# Mutating a minibinder against an archaeal winged-helix domain

The target is an MCM winged-helix domain-containing protein from a Candidatus Bathyarchaeota archaeon, and the starting design is an 86-residue helical minibinder.

Target sequence: MKKSLEQVGIDLASGKFDIDILMTGKPKSVRDKLQVLISIIVEAEKTVGMIREGALYERLETEYDIQKMEASNLLNQLIKDGMIYSPRPGYFKKT

Starting binder sequence: SAAVREILRDALELVKEGEYRYAAQAVMAILKRKRLSPEDIRDILDFIAELSEEQIQRILDTMRYGHGDEELYEKFKYLVEVMREQ

Every structure and every effect on binding described here comes from computational prediction, not measurement.

The binder lays its first two helices against the end of a target helix and the loop region that follows. From helix 1, Glu6 forms a salt bridge with target Lys93, and Ile7 rests against target Tyr85 and Thr95. Binder Asp10 hydrogen-bonds to that tyrosine and touches both it and target Pro87, while binder Leu14 also meets Pro87. In the binder's connecting loop, Glu19 lies against target Pro89.

From helix 2, Tyr22 contacts target Ser86 and Pro89, and Ala26 sits against target Tyr85. Binder Gln25 touches target Ile79 and hydrogen-bonds to the backbone of target Ser86, while binder Lys32 bonds to the backbone of target Lys80.

All mutations are in the binder. Each design is built on and compared with the reference, meaning the best design so far.

## Design 1

Problem: Would E6D+I7F+L14K+K32R disrupt binding to the target?

Solution: Yes, predicted binding is weaker, and the starting design remains the reference. The variant has no reliable placement, so its contacts are unknown. Phenylalanine may crowd target Tyr85, and lysine brings a charge to a nonpolar contact with target Pro87. The partners of target Lys93 and Lys80 change too, so no single mutation can be blamed.

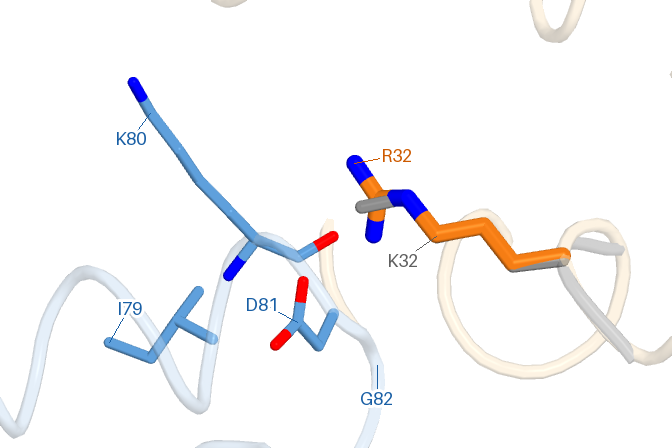
K32R is overlaid on the reference pose near target Lys80, Asp81 and Gly82, with the old side chain gray, the new one orange and target residues blue. Each close-up shows one of several predicted models, with close polar atoms joined by dashes; some don't hold up in repeat predictions, and the text doesn't count them.

## Design 2

Problem: Does I7V+K16R improve binding, or is it a liability?

Solution: It improves predicted binding, and both mutations enter the reference. Binder Val7 keeps isoleucine's contacts with target Tyr85 and Thr95 using one carbon fewer. Position 16, also in helix 1, has no lasting target contact as lysine or arginine. The smaller branched residue may fit more comfortably, but the unchanged contacts do not explain the gain.

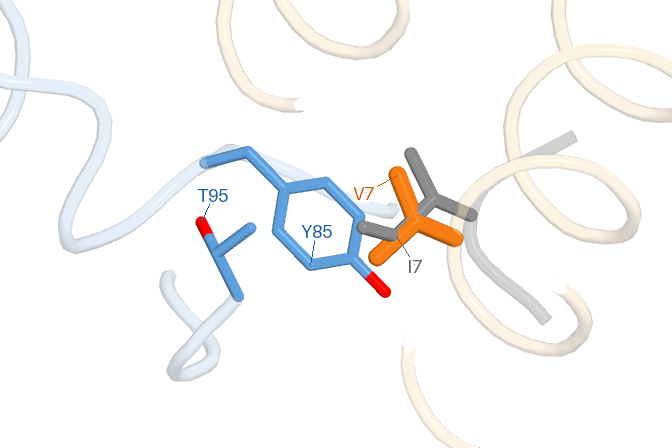
I7V is shown beside target Tyr85 and Thr95.

## Design 3

Problem: Does the E6D+E19D variant bind the target more tightly than the reference?

Solution: No; predicted binding is far weaker, and the pair is dropped. Both mutations keep the negative charge but shorten the side chain, one facing target Lys93 and the other target Pro89. Charge alone appears insufficient at one or both sites, although no dependable bound structure is available to show why.

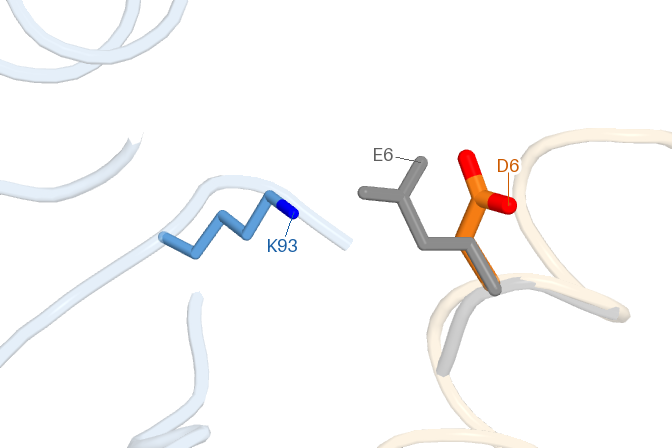
E6D is overlaid on the reference pose near target Lys93.

## Design 4

Problem: What is the impact of Y22W on binding strength?

Solution: Predicted binding strength increases greatly, and this design becomes the reference. Binder Tyr22 touched target Ser86 and Pro89, whereas Trp22 keeps Ser86 and reaches target Ile79 and Phe92. The larger indole ring plausibly covers this hydrophobic patch better.

Nearby, binder Gln25 trades its hydrogen bond to the backbone of target Ser86 for bonds to the backbone of target Ile79 and Ile84, and settles against target Tyr85. Binder Lys32 loses some packing against target Lys80. One mutation can thus rearrange its neighbours' contacts, which may supply part of the benefit.

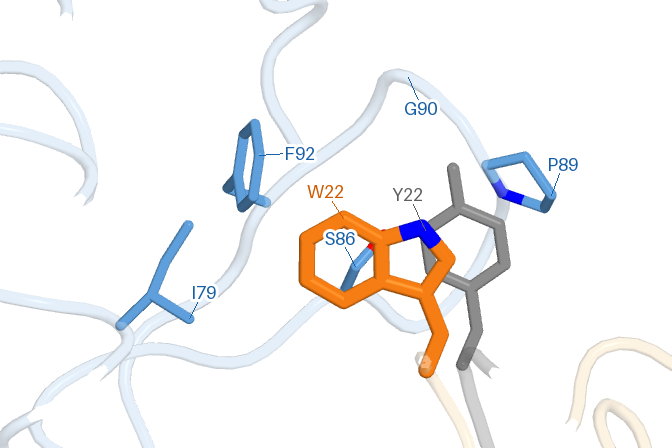
Y22W is shown with target Ile79, Ser86, Pro89 and Phe92.

## Design 5

Problem: E6S+R84E: keep or toss, binding-wise?

Solution: Toss; predicted binding worsens. Binder Ser6 only grazes target Tyr85 and Lys93, giving up the glutamate's salt bridge. Binder position 84, in helix 5, has no stable target contact before or after. The lost bridge is the visible change, but this pair cannot establish it as the cause.

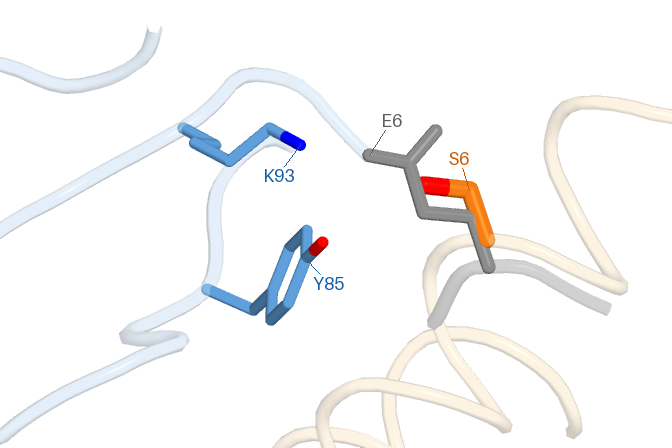
E6S is shown beside target Tyr85 and Lys93.

## Design 6

Problem: Does V7I+R9A+W22Y+Q25N lose or gain affinity relative to the reference?

Solution: It loses a great deal of predicted affinity and is discarded. Binder Tyr22 returns to target Ser86 and Pro89, leaving Ile79 and Phe92. Binder Asn25, a carbon shorter than glutamine, no longer bonds to the backbone of target Ile79 and Ile84. The binder shifts, and its Ala29 loses touch with target Gly82.

In helix 1, Ile7 meets target Thr95 as well as Tyr85, and position 9 stays out of contact. The helix 2 losses seem the likeliest cause, though they are not isolated here.

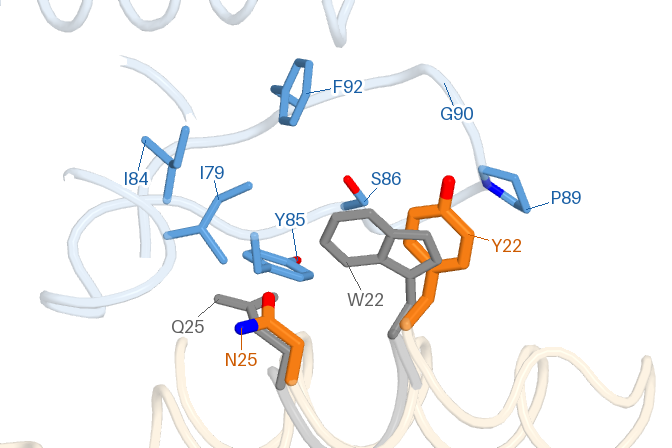
Q25N and W22Y are shown with target Ile79, Ile84, Tyr85, Ser86, Pro89 and Phe92.

## Design 7

Problem: Would Q25Y disrupt binding to the target?

Solution: Yes, modelled binding is severely disrupted, so glutamine stays. The amide of binder Gln25 can both donate and accept hydrogen bonds, which suits the backbone of target Ile79 and Ile84. A bulky tyrosine ring probably cannot reproduce that geometry, and the variant finds no convincing position on the target.

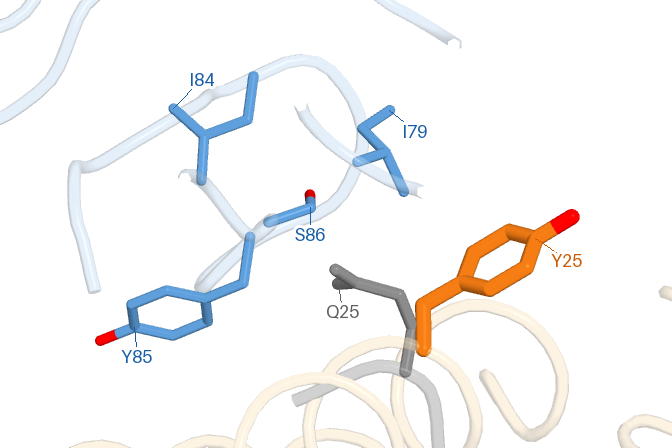
Q25Y is shown near target Ile79, Ile84, Tyr85 and Ser86.

## Design 8

Problem: Does E6K+L14G+A26M+K32R improve binding, or is it a liability?

Solution: It is a major predicted liability and is rejected. The complex is too uncertain to read, leaving several suspects. Binder Lys6 would face the like-charged target Lys93, glycine removes the side chain covering target Pro87 and may loosen helix 1, and methionine may crowd target Tyr85. Arginine also changes the group that bonds to the backbone of target Lys80.

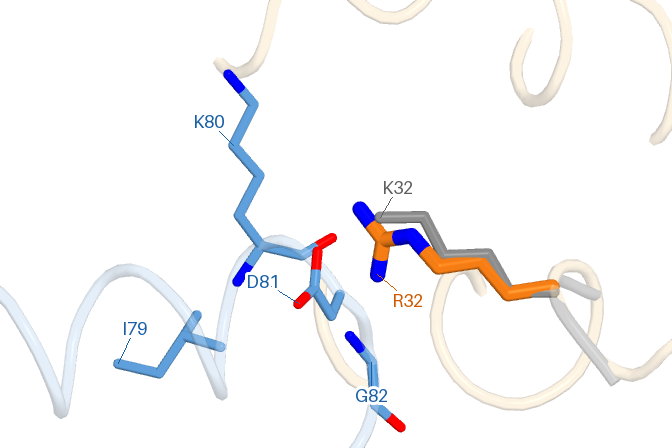
K32R is overlaid on the reference pose beside target Ile79, Lys80, Asp81 and Gly82.

## Design 9

Problem: Does the V7L variant bind more tightly than the reference?

Solution: No; computed binding is much weaker, and valine stays. Binder Val7 rests on target Tyr85, while the leucine variant has no trustworthy placement. Valine and isoleucine, which both allow a bound structure, branch next to the backbone, and leucine branches one carbon farther out. This site therefore seems to select for shape as well as hydrophobicity.

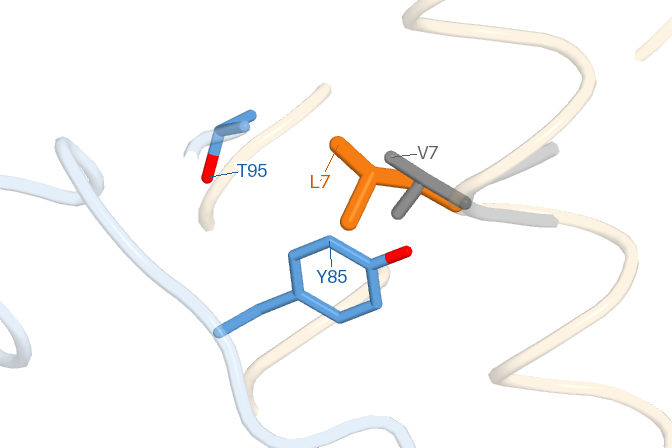
V7L is overlaid on the reference pose near target Tyr85 and Thr95.

## Design 10

Problem: How does E13Q+E19K affect binding strength?

Solution: Predicted binding strength falls sharply, and the reference stands. Binder Glu13 has no persistent target contact, while Glu19 lies against target Pro89. Together the mutations make the binder more positive, which might be unfavourable near target Arg88. Without a reliable structure for the variant, this remains a guess.

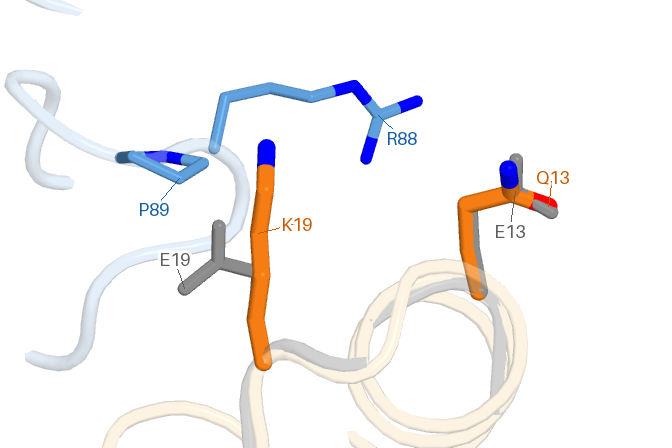
E19K and E13Q are overlaid on the reference pose with target Arg88 and Pro89.

## Design 11

Problem: E6D+L14Q: keep or toss, as far as binding goes?

Solution: Toss; predicted binding is far worse, with no well-defined complex. Binder Leu14 offers a nonpolar surface to the ring of target Pro87, and polar glutamine probably suits it less well. However, E6D shortens the partner of target Lys93 and also appears in Designs 1 and 3, so either mutation could be responsible.

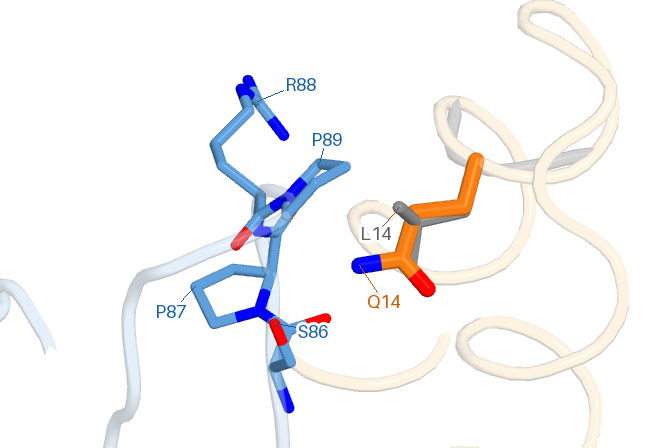
L14Q is overlaid on the reference pose near target Ser86, Pro87, Arg88 and Pro89.

## Design 12

Problem: Could you tell me whether R21Y+R84E loses or gains affinity relative to the reference?

Solution: It gains predicted affinity, and both mutations are carried forward. Neither binder position 21, in helix 2, nor binder position 84 holds a target contact before or after. The adjacent Trp22, however, adds a contact with target Pro89. Tyr21 may influence how its neighbour sits, but the two mutations are not tested separately.

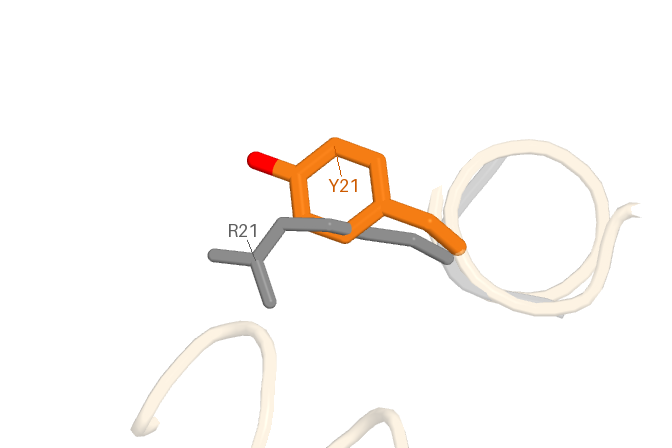
R21Y is shown with no target residue close enough to draw.

## Design 13

Problem: Would E6L+K32Y disrupt binding to the target?

Solution: Yes, predicted binding suffers badly, and neither mutation is kept. Binder Leu6 loses the salt bridge to target Lys93 and only brushes target Tyr85. Binder Tyr32 retains the backbone hydrogen bond to target Lys80 and adds contacts with target Asp81 and Gly82. A poorly buried leucine or the loss of positive charge near Asp81 might be costly. Added contacts do not guarantee a better prediction.

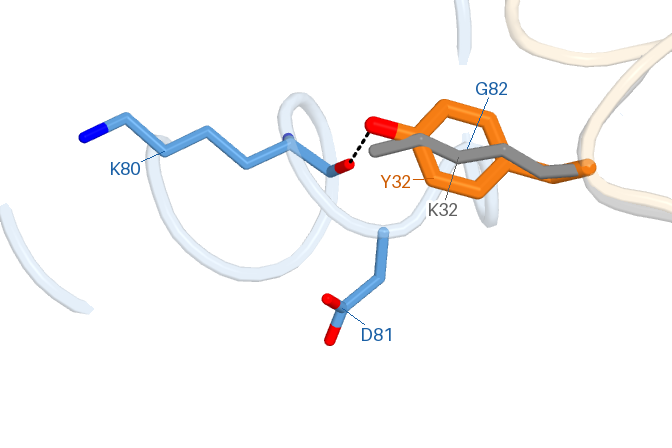
K32Y is shown with target Lys80, Asp81 and Gly82.

## Design 14

Problem: Does E6S+E17D+R33M+Y78L improve binding, or is it a liability?

Solution: It improves modelled binding, and all four mutations join the reference. In the binder loop after helix 2, Met33 lies against target Thr95, whereas arginine made no lasting contact. A flexible nonpolar side chain could suit threonine's methyl group. Binder Ser6 again gives up the salt bridge and merely skims target Tyr85 and Lys93, while binder positions 17 and 78 remain out of contact. Met33 is a plausible source of the gain, but the credit belongs to the set.

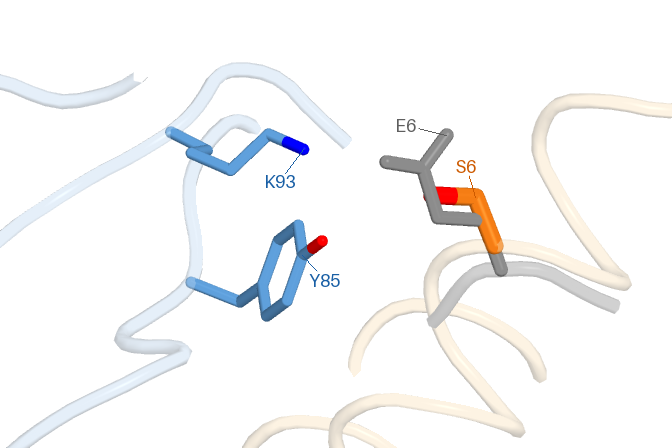
E6S is shown near target Tyr85 and Lys93.

## Design 15

Problem: Does the D10E+E19Y+Q25L+A29L variant bind more tightly than the reference?

Solution: No; binding is expected to be far weaker, and the set is dropped. Four contact residues change, and the binder can no longer be placed reliably. Its Leu25 cannot make glutamine's hydrogen bonds, and its Leu29 may be too large beside target Gly82. Lengthening binder Asp10 could disturb the bond to target Tyr85, while tyrosine replaces the acid beside target Pro89.

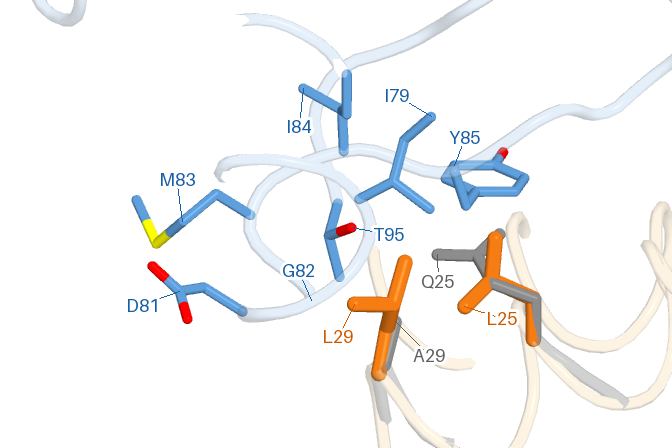
Q25L and A29L are overlaid on the reference pose near target Ile79, Gly82, Ile84 and Tyr85.

## Design 16

Problem: What does W22Y do to binding strength?

Solution: Predicted binding strength decreases, so tryptophan stays. Binder Tyr22 keeps target Ser86 and Pro89 but loses Ile79 and Phe92. Binder Gln25 also loses its backbone bonds to target Ile79 and Ile84 and its contact with Tyr85.

A new salt bridge from binder Asp10 to target Lys93, and packing of binder Lys32 against target Lys80 and Gly82, do not make up the difference. This reversal of Design 4 supports the idea that Trp22 and Gln25 work together.

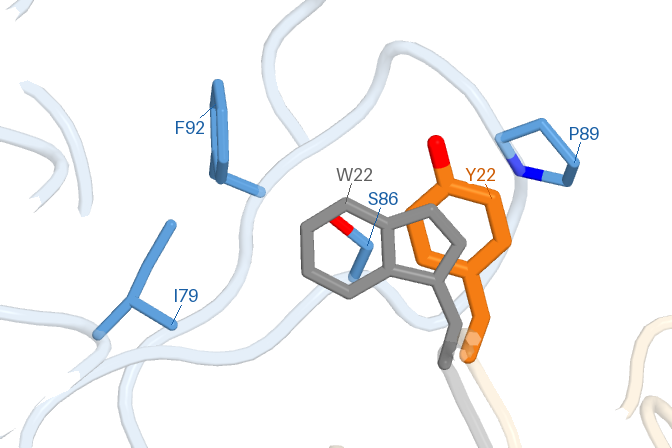
W22Y is shown with target Ile79, Ser86, Pro89 and Phe92.

## Design 17

Problem: V7T+E19L+A29I+K32S: keep or toss, binding-wise?

Solution: Toss; predicted binding deteriorates greatly, and the new contacts cannot be determined. Threonine keeps valine's shape but brings a hydroxyl to target Tyr85, and leucine removes the charge beside target Pro89. Isoleucine may crowd target Gly82, while serine is probably too short to reach the backbone of target Lys80. Any of these could contribute.

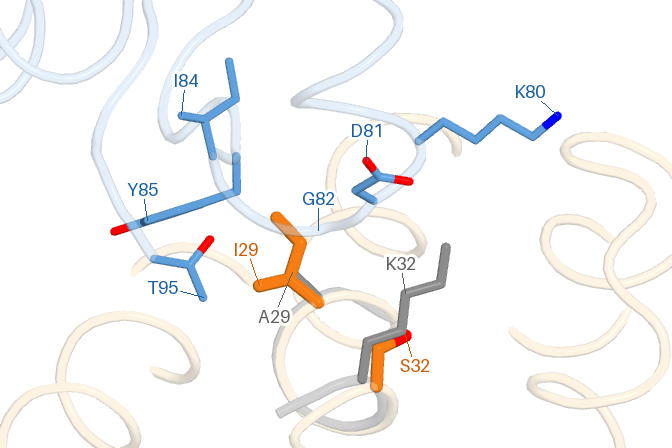
A29I and K32S are overlaid on the reference pose near target Lys80, Asp81, Gly82 and Tyr85.

## Design 18

Problem: Does S6E lose or gain affinity relative to the reference?

Solution: Neither; predicted affinity is about the same, and serine stays. Where binder Ser6 only grazed the target, Glu6 restores the salt bridge with target Lys93 but also approaches the like-charged target Glu45. Attraction and repulsion may roughly cancel. The bridge looks dispensable in this background, which cautions against blaming earlier losses on its removal alone.

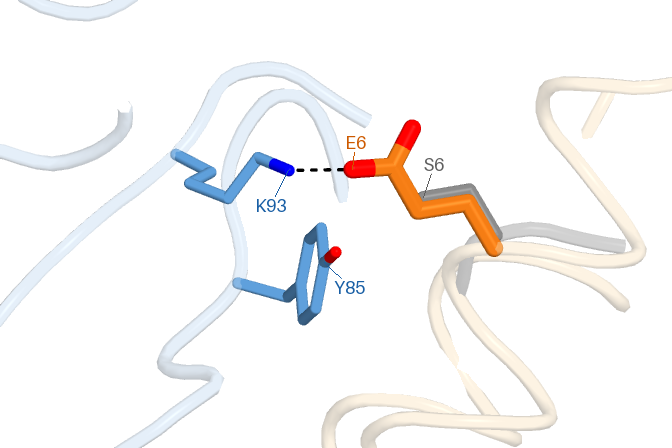
S6E is shown beside target Tyr85 and Lys93.

## Design 19

Problem: Would L14S+Q25V disrupt binding to the target?

Solution: Yes, predicted binding is heavily disrupted, and the reference is unchanged. Serine offers little nonpolar surface to target Pro87, and valine's side chain cannot hydrogen-bond to the backbone of target Ile79 or Ile84. Both binder helices probably lose a foothold, though no credible bound structure confirms it.

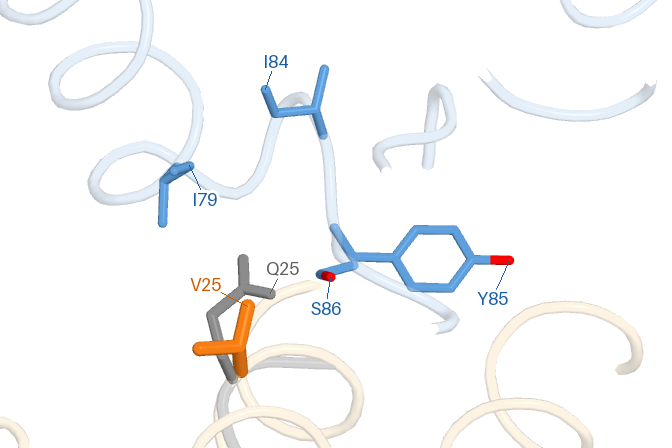
Q25V is overlaid on the reference pose near target Ile79, Ile84, Tyr85 and Ser86.

## What this target wants from a binder

Design 14 is the best overall, with a confidently modelled interface and far better predicted binding than the start. It carries E6S+I7V+K16R+E17D+R21Y+Y22W+R33M+Y78L+R84E.

Final binder sequence: SAAVRSVLRDALELVRDGEYYWAAQAVMAILKMKRLSPEDIRDILDFIAELSEEQIQRILDTMRYGHGDEELYEKFKLLVEVMEEQ

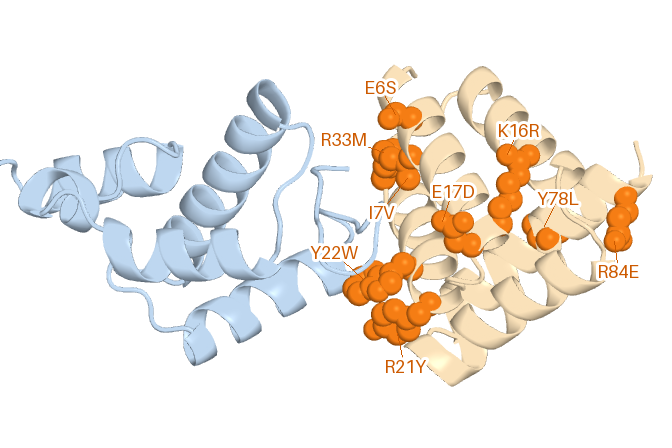
The final complex is shown with the target pale blue, the binder pale orange and the side chains that differ from the start as orange spheres.

The clearest lessons come from single mutations. The predictions favor tryptophan at binder position 22, spanning target Ile79, Ser86, Pro89 and Phe92, together with glutamine at 25 to bond to the backbone of target Ile79 and Ile84. At position 7 they favor compact, nonpolar valine against target Tyr85.

The other preferences are less certain because they rest on combined mutations. The favored binder keeps Asp10 bonded to target Tyr85, nonpolar Leu14 on target Pro87 and Glu19 beside target Pro89. Small alanines at 26 and 29 face target Tyr85 and Gly82, the long Lys32 reaches the backbone of target Lys80, and Met33 meets target Thr95. In the final background, binder position 6 accepts serine or glutamate.

The predictions argue against leucine at binder position 7 and tyrosine at 22 or 25. They also disfavor combinations that put aspartate at 6, make 14 polar or tiny, replace Glu19 or Gln25, or add bulk at 26 or 29.